# A nanobody against gem-associated protein 6

The target was gem-associated protein 6 isoform X2, from Neognathae.

Target sequence: MNDWQRKSPLDWETYVNKMVKVAAIEKHEYEGWVLTVDPVSASIVLATFLENEKVSISVVLGHAVQEVEILKEGDDEMKQRLSCIFAPEESKAYSPEELEKRKNNLKTWLETNHIPVTEQEREL

Starting nanobody, numbered sequentially along the chain: QVQLQESGGGLVQSGGSLRLSCAASRNISSFNAMGWYRQAPGNQRELVASIHRRGRTIYVDSVKGRFTISRDIAENTVYLQMNSLNPEDTAVYYCKGWELSGNIFNPYWGKGTQVTVSS

The predicted pose of the binder on its target:
């Protein structure tokens, strides 16, 4: 379990709506706005704004994360844009039921939207 | 091609109500989110309300309690019920949909419908 995975769901939540650079294993790097972090696997869901108002979605698996650098904070307009893309269930507690509910919501969102998922990623 | 068509705009007195409709040429359950935006003369287009595929809604503060976004999947239509209208709500209202294809969210816009609120 890496340093990123050892953080808490509260810690991961502080990254939501921020622009980050994610250094991953095998020298991969990803950059984008954090939509959510899976509270079970620590996998990061990123949004990248493209031309013509299109938005690219990427998932970085929590076990592959080596470092996350915050590049900038989202203003209210950016937070509003991001919430139009993904609206996770409100979570007040980190009970097993609430964590599983958040994971299932994210998993359902990814599958319904046909975002590629490996066998390991299906546990999201 | 996805087509979105707004209707229900018009002239209304302050304090009045209107219901906007946005008919889609394709099953609206395929959209990850749909919403209403508005643009007053000289201003940028701004979000008014949004509804996600699983039913969660978002409203900007200026319309909370007055406007309600809803949808009817069987009719392939998204609605905006606008109550307690005031002149500051005067704008062209646009319907927007977001559809994910692969890992890319693609936006689709309607042509807009004018709402004018007289004092």
């Amino acid at each position: 379990m890496n340093d990123w995975q050892r953080k808490s769901p509260l810690d991961w939540e502080t990254y939501v709506n921020k622009m980050v650079k994610v250094a991953a294993i095998e020298k991969h790097e990803y950059e984008g706005w954090v939509l959510t972090v899976d509270p079970v696997s620590a996998s990061i869901v990123l949004a990248t704004f493209l031309e013509n108002e299109k938005v690219s979605i990427s998932v970085v698996l929590g076990h592959a994360v080596q470092e996350v650098e915050i590049l900038k904070e989202g203003d209210d307009e950016m937070k509003q844009r991001l919430s139009c893309i993904f609206a996770p269930e409100e979570s007040k507690a980190y009970s097993p039921e609430e964590l599983e509910k958040r994971k299932n919501n994210l998993k359902t969102w990814l599958e319904t939207n046909h975002i590629p998922v490996t066998e390991q990623e299906r546990e999201l | 091609q996805v087509q979105l068509q707004e209707s229900g705009g018009g002239l209304v007195q302050s304090g009045g109500s209107l219901r906007l409709s946005c008919a889609a040429s394709r099953n609206i359950s395929s959209f990850n989110a749909m919403g209403w935006y508005r643009q007053a003369p000289g201003n940028q287009r701004e979000l008014v309300a949004s509804i996600h595929r699983r039913g969660r809604t978002i409203y900007v503060d200026s319309v909370k309690g007055r406007f309600t976004i809803s949808r009817d999947i069987a009719e392939n239509t998204v609605y905006l019920q606008m109550n307690s209208l005031n002149p500051e709500d005067t704008a062209v209202y646009y319907c927007k949909g977001w559809e994910l294809s692969g890992n890319i969210f693609n936006p689709y816009w309607g042509k807009g419908t004018q709402v004018t609120v007289s004092s």

All structures and changes in binding described here were predicted by computation, not measured.

## CDR3 and CDR2 along the target's strand and helix

In the first trial, introducing F105L+P107L greatly weakened predicted binding relative to the starting nanobody, which served as the template. In CDR3, binder Phe105 had shared a backbone hydrogen bond with target Val55 and nestled against target Val55, Ile57, Ile85 and Trp109. Binder Pro107 had rested on target Glu53 and Lys54. The variant could not be placed reliably, leaving open whether the smaller side chain at 105 or the loss of proline's rigidity was responsible.

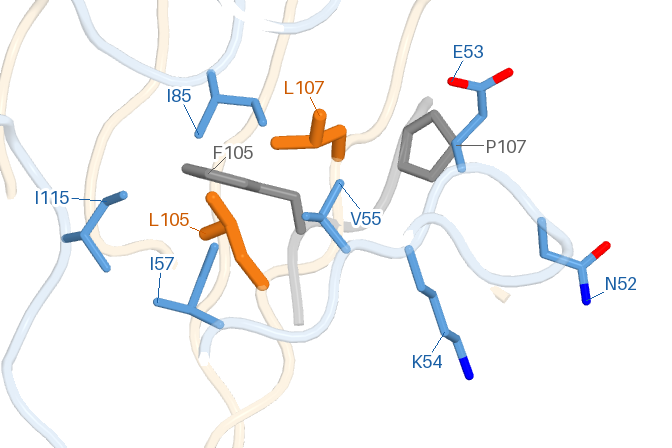
F105L+P107L near target Glu53, Lys54, Val55 and Ile85, with old side chains in gray, new ones in orange and target residues in blue. The close-ups each come from a single predicted structure, whose polar contacts are dashed; only those that persist from model to model count as bonds in the text.

With R53K+R54H included, the binder was expected to track the template closely. In CDR2, Lys53 only grazed target Thr112, against which the arginine had packed, and position 54 remained marginal. Neither arginine seemed essential in this setting, and the template was retained.

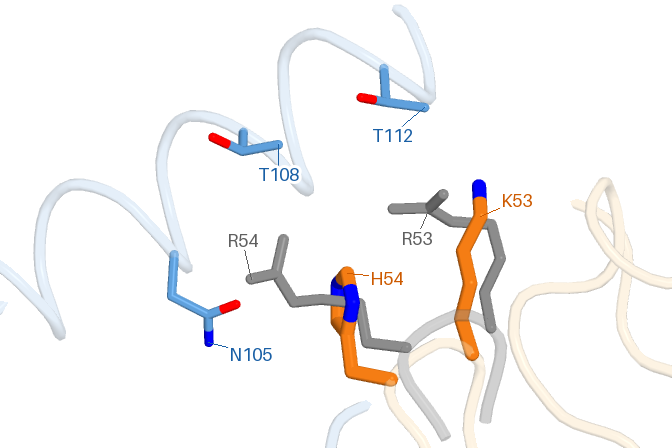
R53K+R54H beside target Asn105, Thr108 and Thr112.

The computed result for I104S+F105M was much weaker binding. Binder Ile104 had lain across target Lys54 and Ser56, and no dependable complex emerged for the variant. Removing a branched hydrocarbon and an aromatic ring together may have left too little nonpolar surface against the target's strand.

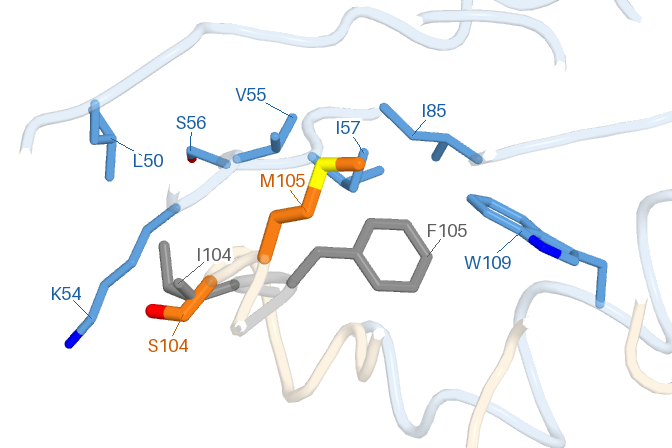
I104S+F105M, laid onto the earlier design's pose, with target Lys54, Val55, Ser56 and Trp109.

R53N+G102Y, compared with the template, was predicted to reduce affinity. Binder Tyr102 reached target Pro116, but the shorter Asn53 only brushed target Thr112 and Asn113, and the salt bridge from binder Lys96 to target Glu53 disappeared. The added aromatic contact apparently did not offset the losses, which could have come from either mutation.

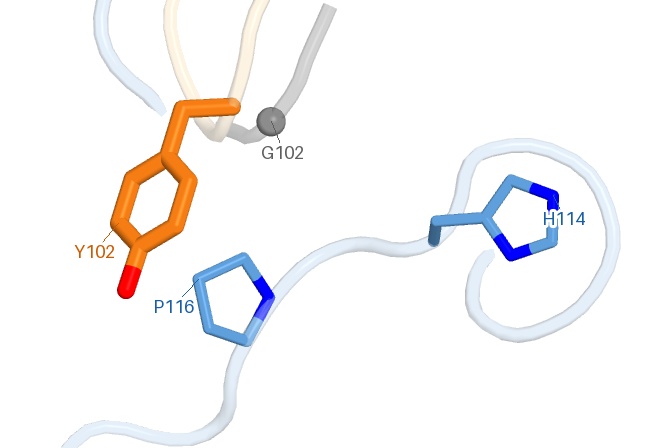
G102Y beside target His114 and Pro116.

## The nonpolar patch and its rim

With L100F+F105I, the binder's modelled hold on the target tightened greatly, and this variant became the template. Binder Phe100 kept the leucine's contacts with target Asn113 and Ile115 while extending to target Ile57 and Trp109. Binder Ile105 gave up target Trp109 but preserved its other packing and the backbone bond. Binder Asn32 and Arg53 also gained hydrogen bonds to target Trp109 and Asn113, respectively. The nonpolar patch plausibly received an aromatic ring better from position 100 than from 105, although neither mutation was tested alone.

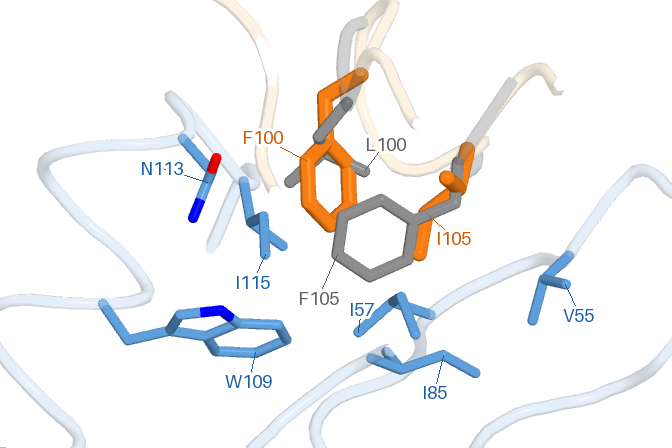
L100F+F105I among target Val55, Ile57, Ile85, Trp109 and Ile115.

When H52T+F100R was introduced, predicted binding weakened. Binder His52 had bonded to the backbone of target Ser83 and packed against target Cys84, Ile85 and Phe86, whereas threonine packed only against target Ala87. Binder Arg100 left the patch for target Pro116, and binder Asn32 lost its hydrogen bonds to target Trp109 and Asn113. A charged group was probably ill suited to the ring's nonpolar site, and a new salt bridge from binder Arg54 to target Glu89 did not make up the difference.

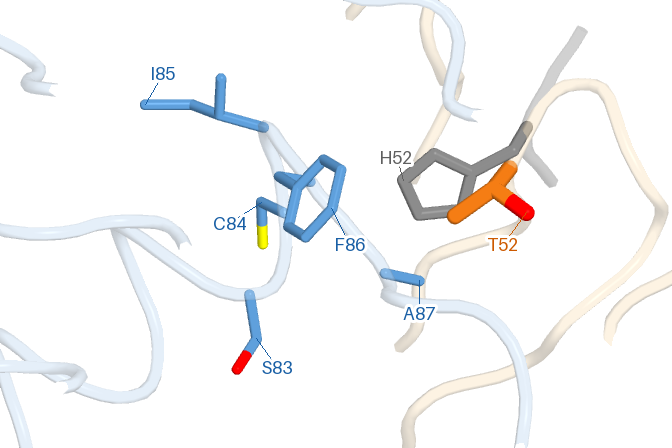
H52T alongside target Ser83, Cys84, Ile85, Phe86 and Ala87.

Carrying R53T+P107F, the binder was expected to fall far short of the template. Binder Arg53 had formed hydrogen bonds with target Asn113 and the backbone of target Thr112, but the variant had no credible placement to compare. As in the first trial, binder Pro107 had been replaced, suggesting that its compact ring helped shape CDR3.

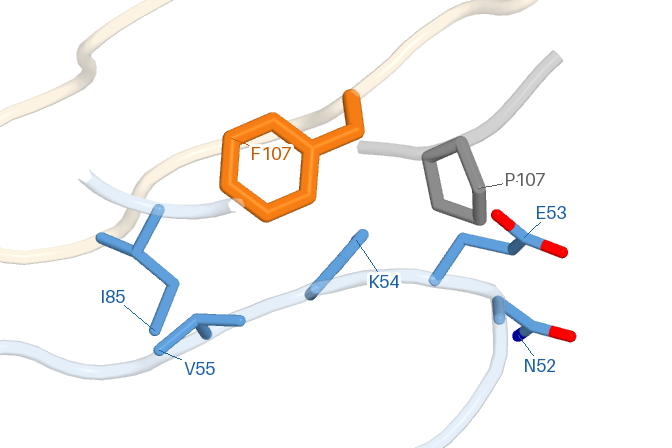
P107F near target Glu53, Lys54, Val55 and Ile85.

For H52T+R56Y, computed binding was essentially unaltered, and the template stood. Binder Thr52 made only glancing contact with target Ser83 and Cys84. Binder Tyr56 lay against target Ala87 and Pro88, trading the arginine's hydrogen bond to that proline's backbone for packing. The tyrosine may have compensated for the lost histidine, or H52T may have cost little, which would point to F100R as the main liability in the earlier pairing.

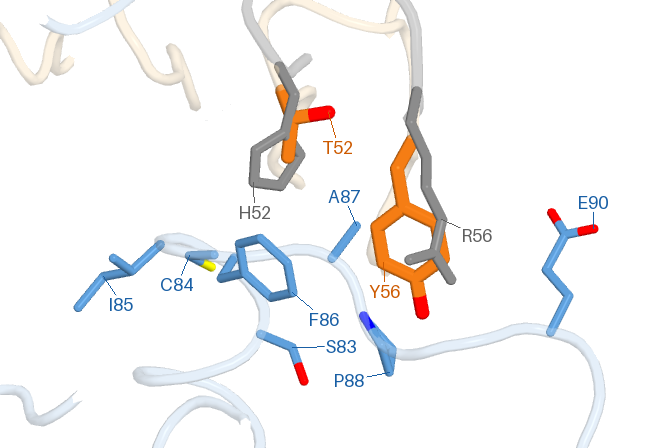
H52T+R56Y beside target Ser83, Cys84, Ala87 and Pro88.

## The CDR3 turn and the neighbouring target loops

G102N was predicted to lower affinity relative to the template. Binder Gly102 had skimmed target residues Asn113 through Pro116, and asparagine found no stable partner. Meanwhile, binder Asn32 lost its hydrogen bonds to target Trp109 and Asn113. This single mutation implied that glycine mattered despite its faint contacts, perhaps by allowing a backbone shape or close approach that a side chain would hinder.

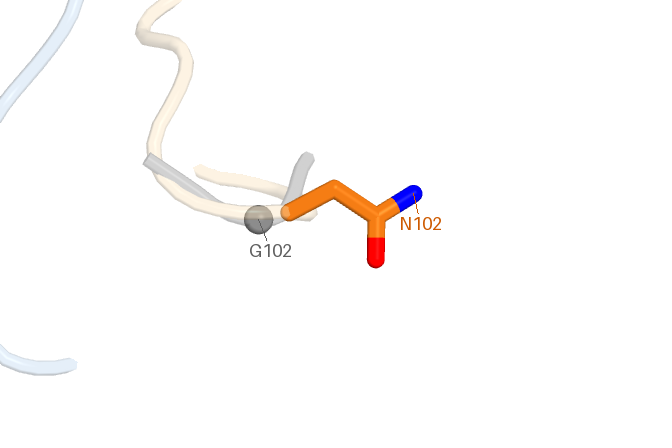
G102N, with the old binder laid onto the new pose and no target residue close enough to be drawn.

With R53Y+I104H, the predicted grip loosened sharply. Binder Tyr53 lost the arginine's hydrogen bonds and scarcely met target Thr112. Binder His104 kept contact with target Ser56 but not target Lys54, whose hydrocarbon stem may have suited isoleucine better. Binder His52 also lost its bond to target Ser83, so both loops appeared to suffer.

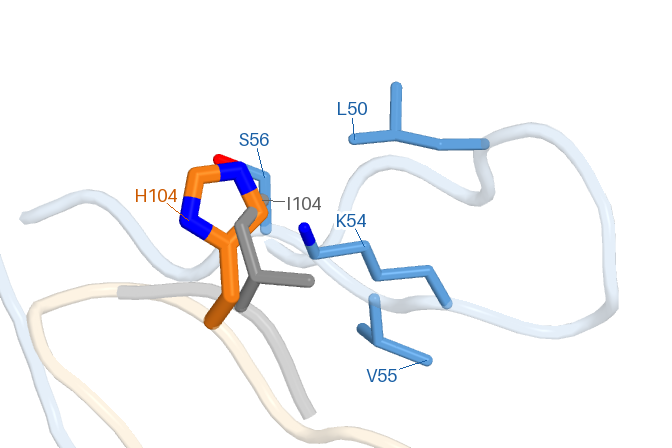
I104H beside target Leu50, Lys54, Val55 and Ser56.

Introducing R56Y+I105L improved predicted binding, and both mutations were carried into the template. Binder Tyr56 packed against target Ala87 and formed hydrogen bonds with the backbone of target Ser83 and Ala87, replacing the arginine's bond to target Pro88. Binder Leu105 retained the backbone pairing and the packing on target Val55 and Ile85, although it no longer reached target Ile57. Tyrosine's ring and hydroxyl seemed suited to a loop offering small side chains and exposed backbone. Yet R56Y had brought no net gain alongside H52T, so the credit could not be assigned to it alone.

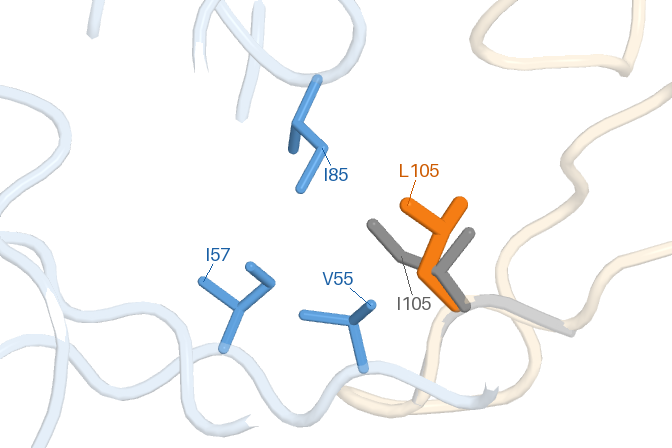
I105L among target Val55, Ile57 and Ile85.

As long as G102M+I104W was included, the binder was expected to underperform the template by a wide margin. No trustworthy arrangement of the complex was found. Bulky side chains might have crowded the places where glycine had approached target Pro116 and isoleucine had covered target Lys54 and Ser56.

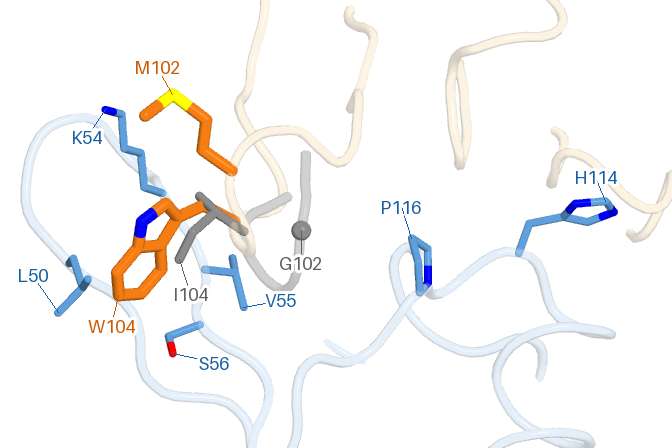
G102M+I104W near target Lys54, Ser56, His114 and Pro116.

## The edges of the interface

The calculation for N106Y+P107Q gave much weaker binding. Binder Tyr106 exchanged a hydrogen bond to target Lys54 for packing, while Gln107 lost the proline's seat on target Glu53 and Lys54. The nanobody shifted on the target, gaining bonds to the backbone of target Cys84 and Ile85 but losing those from binder Asn32 to target Ile85 and Trp109. The shift was again consistent with a structural role for the proline.

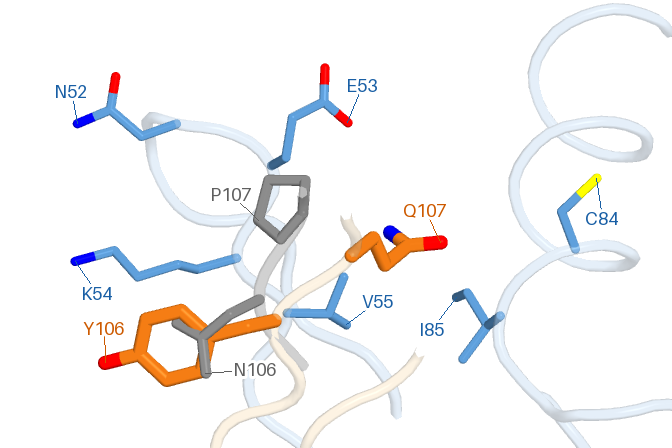
N106Y+P107Q with target Glu53, Lys54, Cys84 and Ile85.

R54N, compared with the template, was predicted to enhance affinity, and it was carried forward. Binder Arg54 had formed a hydrogen bond with target Asn105, whereas asparagine only brushed that residue and target Ala87. The direct contacts therefore did not explain the gain. However, binder His52 added packing on target Ile85 and Phe86, and binder Tyr56 on target Pro88, suggesting that CDR2 had settled more closely.

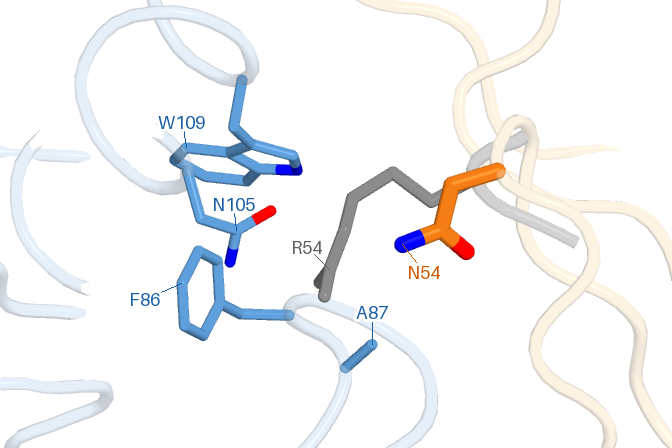
R54N near target Phe86, Ala87, Asn105 and Trp109.

With N54R+I104T, the modelled hold loosened. The restored binder Arg54 made only faint contacts, binder Thr104 kept target Lys54 but lost target Ser56, and binder His52 gave up its bond to target Ser83. Undoing R54N might itself have accounted for the decline, so the cost of threonine remained uncertain.

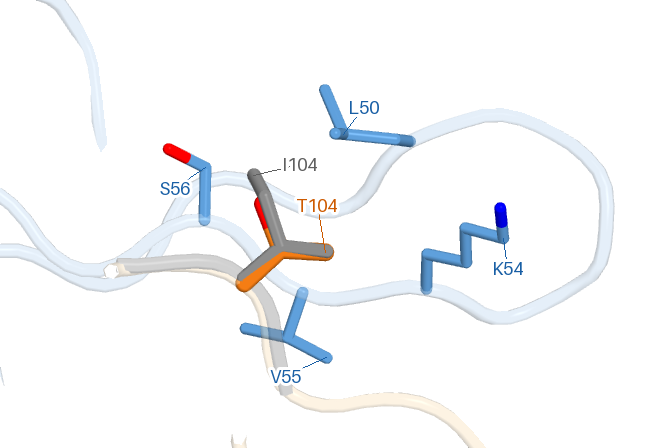
I104T beside target Leu50, Lys54, Val55 and Ser56.

When G102I+I104Y was introduced, predicted binding weakened. Binder Ile102 packed against target Pro116, and Tyr104 added target Leu50 to the isoleucine's former partners. These richer contacts did not explain the result, though the loss of glycine's conformational freedom might have.

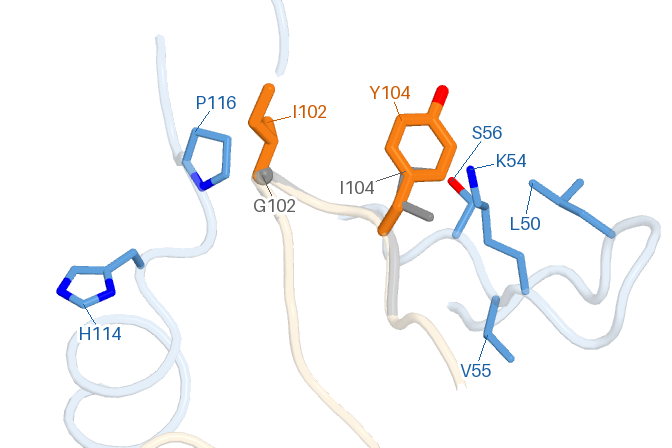
G102I+I104Y near target Leu50, Lys54, Ser56 and Pro116.

## The whole interface

The best design combined R54N+R56Y+L100F+F105L and was predicted to bind far better than the starting nanobody, with a confidently modelled interface.

Final sequence: QVQLQESGGGLVQSGGSLRLSCAASRNISSFNAMGWYRQAPGNQRELVASIHRNGYTIYVDSVKGRFTISRDIAENTVYLQMNSLNPEDTAVYYCKGWEFSGNILNPYWGKGTQVTVSS

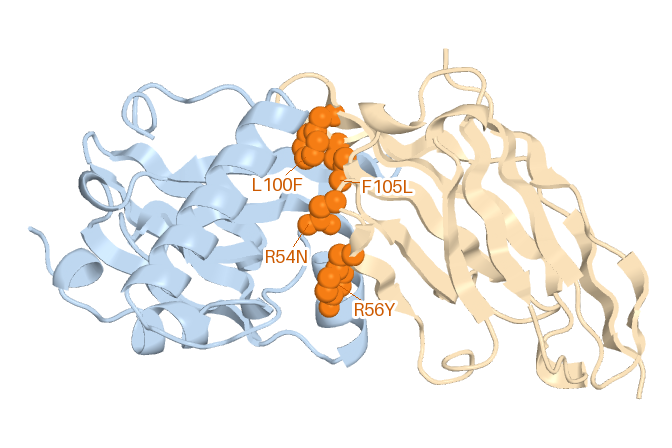
The final complex, with the target in pale blue, the binder in pale orange and side chains that differ from the start as orange spheres.

The predictions favored a CDR3 that paired with the target's strand, through backbone hydrogen bonds from binder Asn103 to target Ile57 and from binder position 105 to target Val55. The preferred side chains were an aromatic Phe100 against target Ile57, Trp109, Asn113 and Ile115, combined with an aliphatic leucine or isoleucine at 105. Leucine there had appeared in both the unfavorable first trial and the best design, showing why a paired result cannot condemn either mutation alone.

Around this core, the favored design used binder Asn32 and Arg53 to form hydrogen bonds with the target's helix at Asn113. Binder His52 and Tyr56 laid polar rings along target Ser83 through Pro88, and a small, neutral asparagine was preferred to arginine at binder position 54.

The predictions argued for keeping a flexible Gly102, a branched, nonpolar Ile104 and a rigid Pro107 in the binder. Every variant that replaced one of them fared worse, although only the glycine was tested in isolation. They likewise argued against a positive charge at binder position 100, on the evidence of one paired trial, and against enlarging the side chains of the CDR3 turn, even where the added bulk touched more of the target.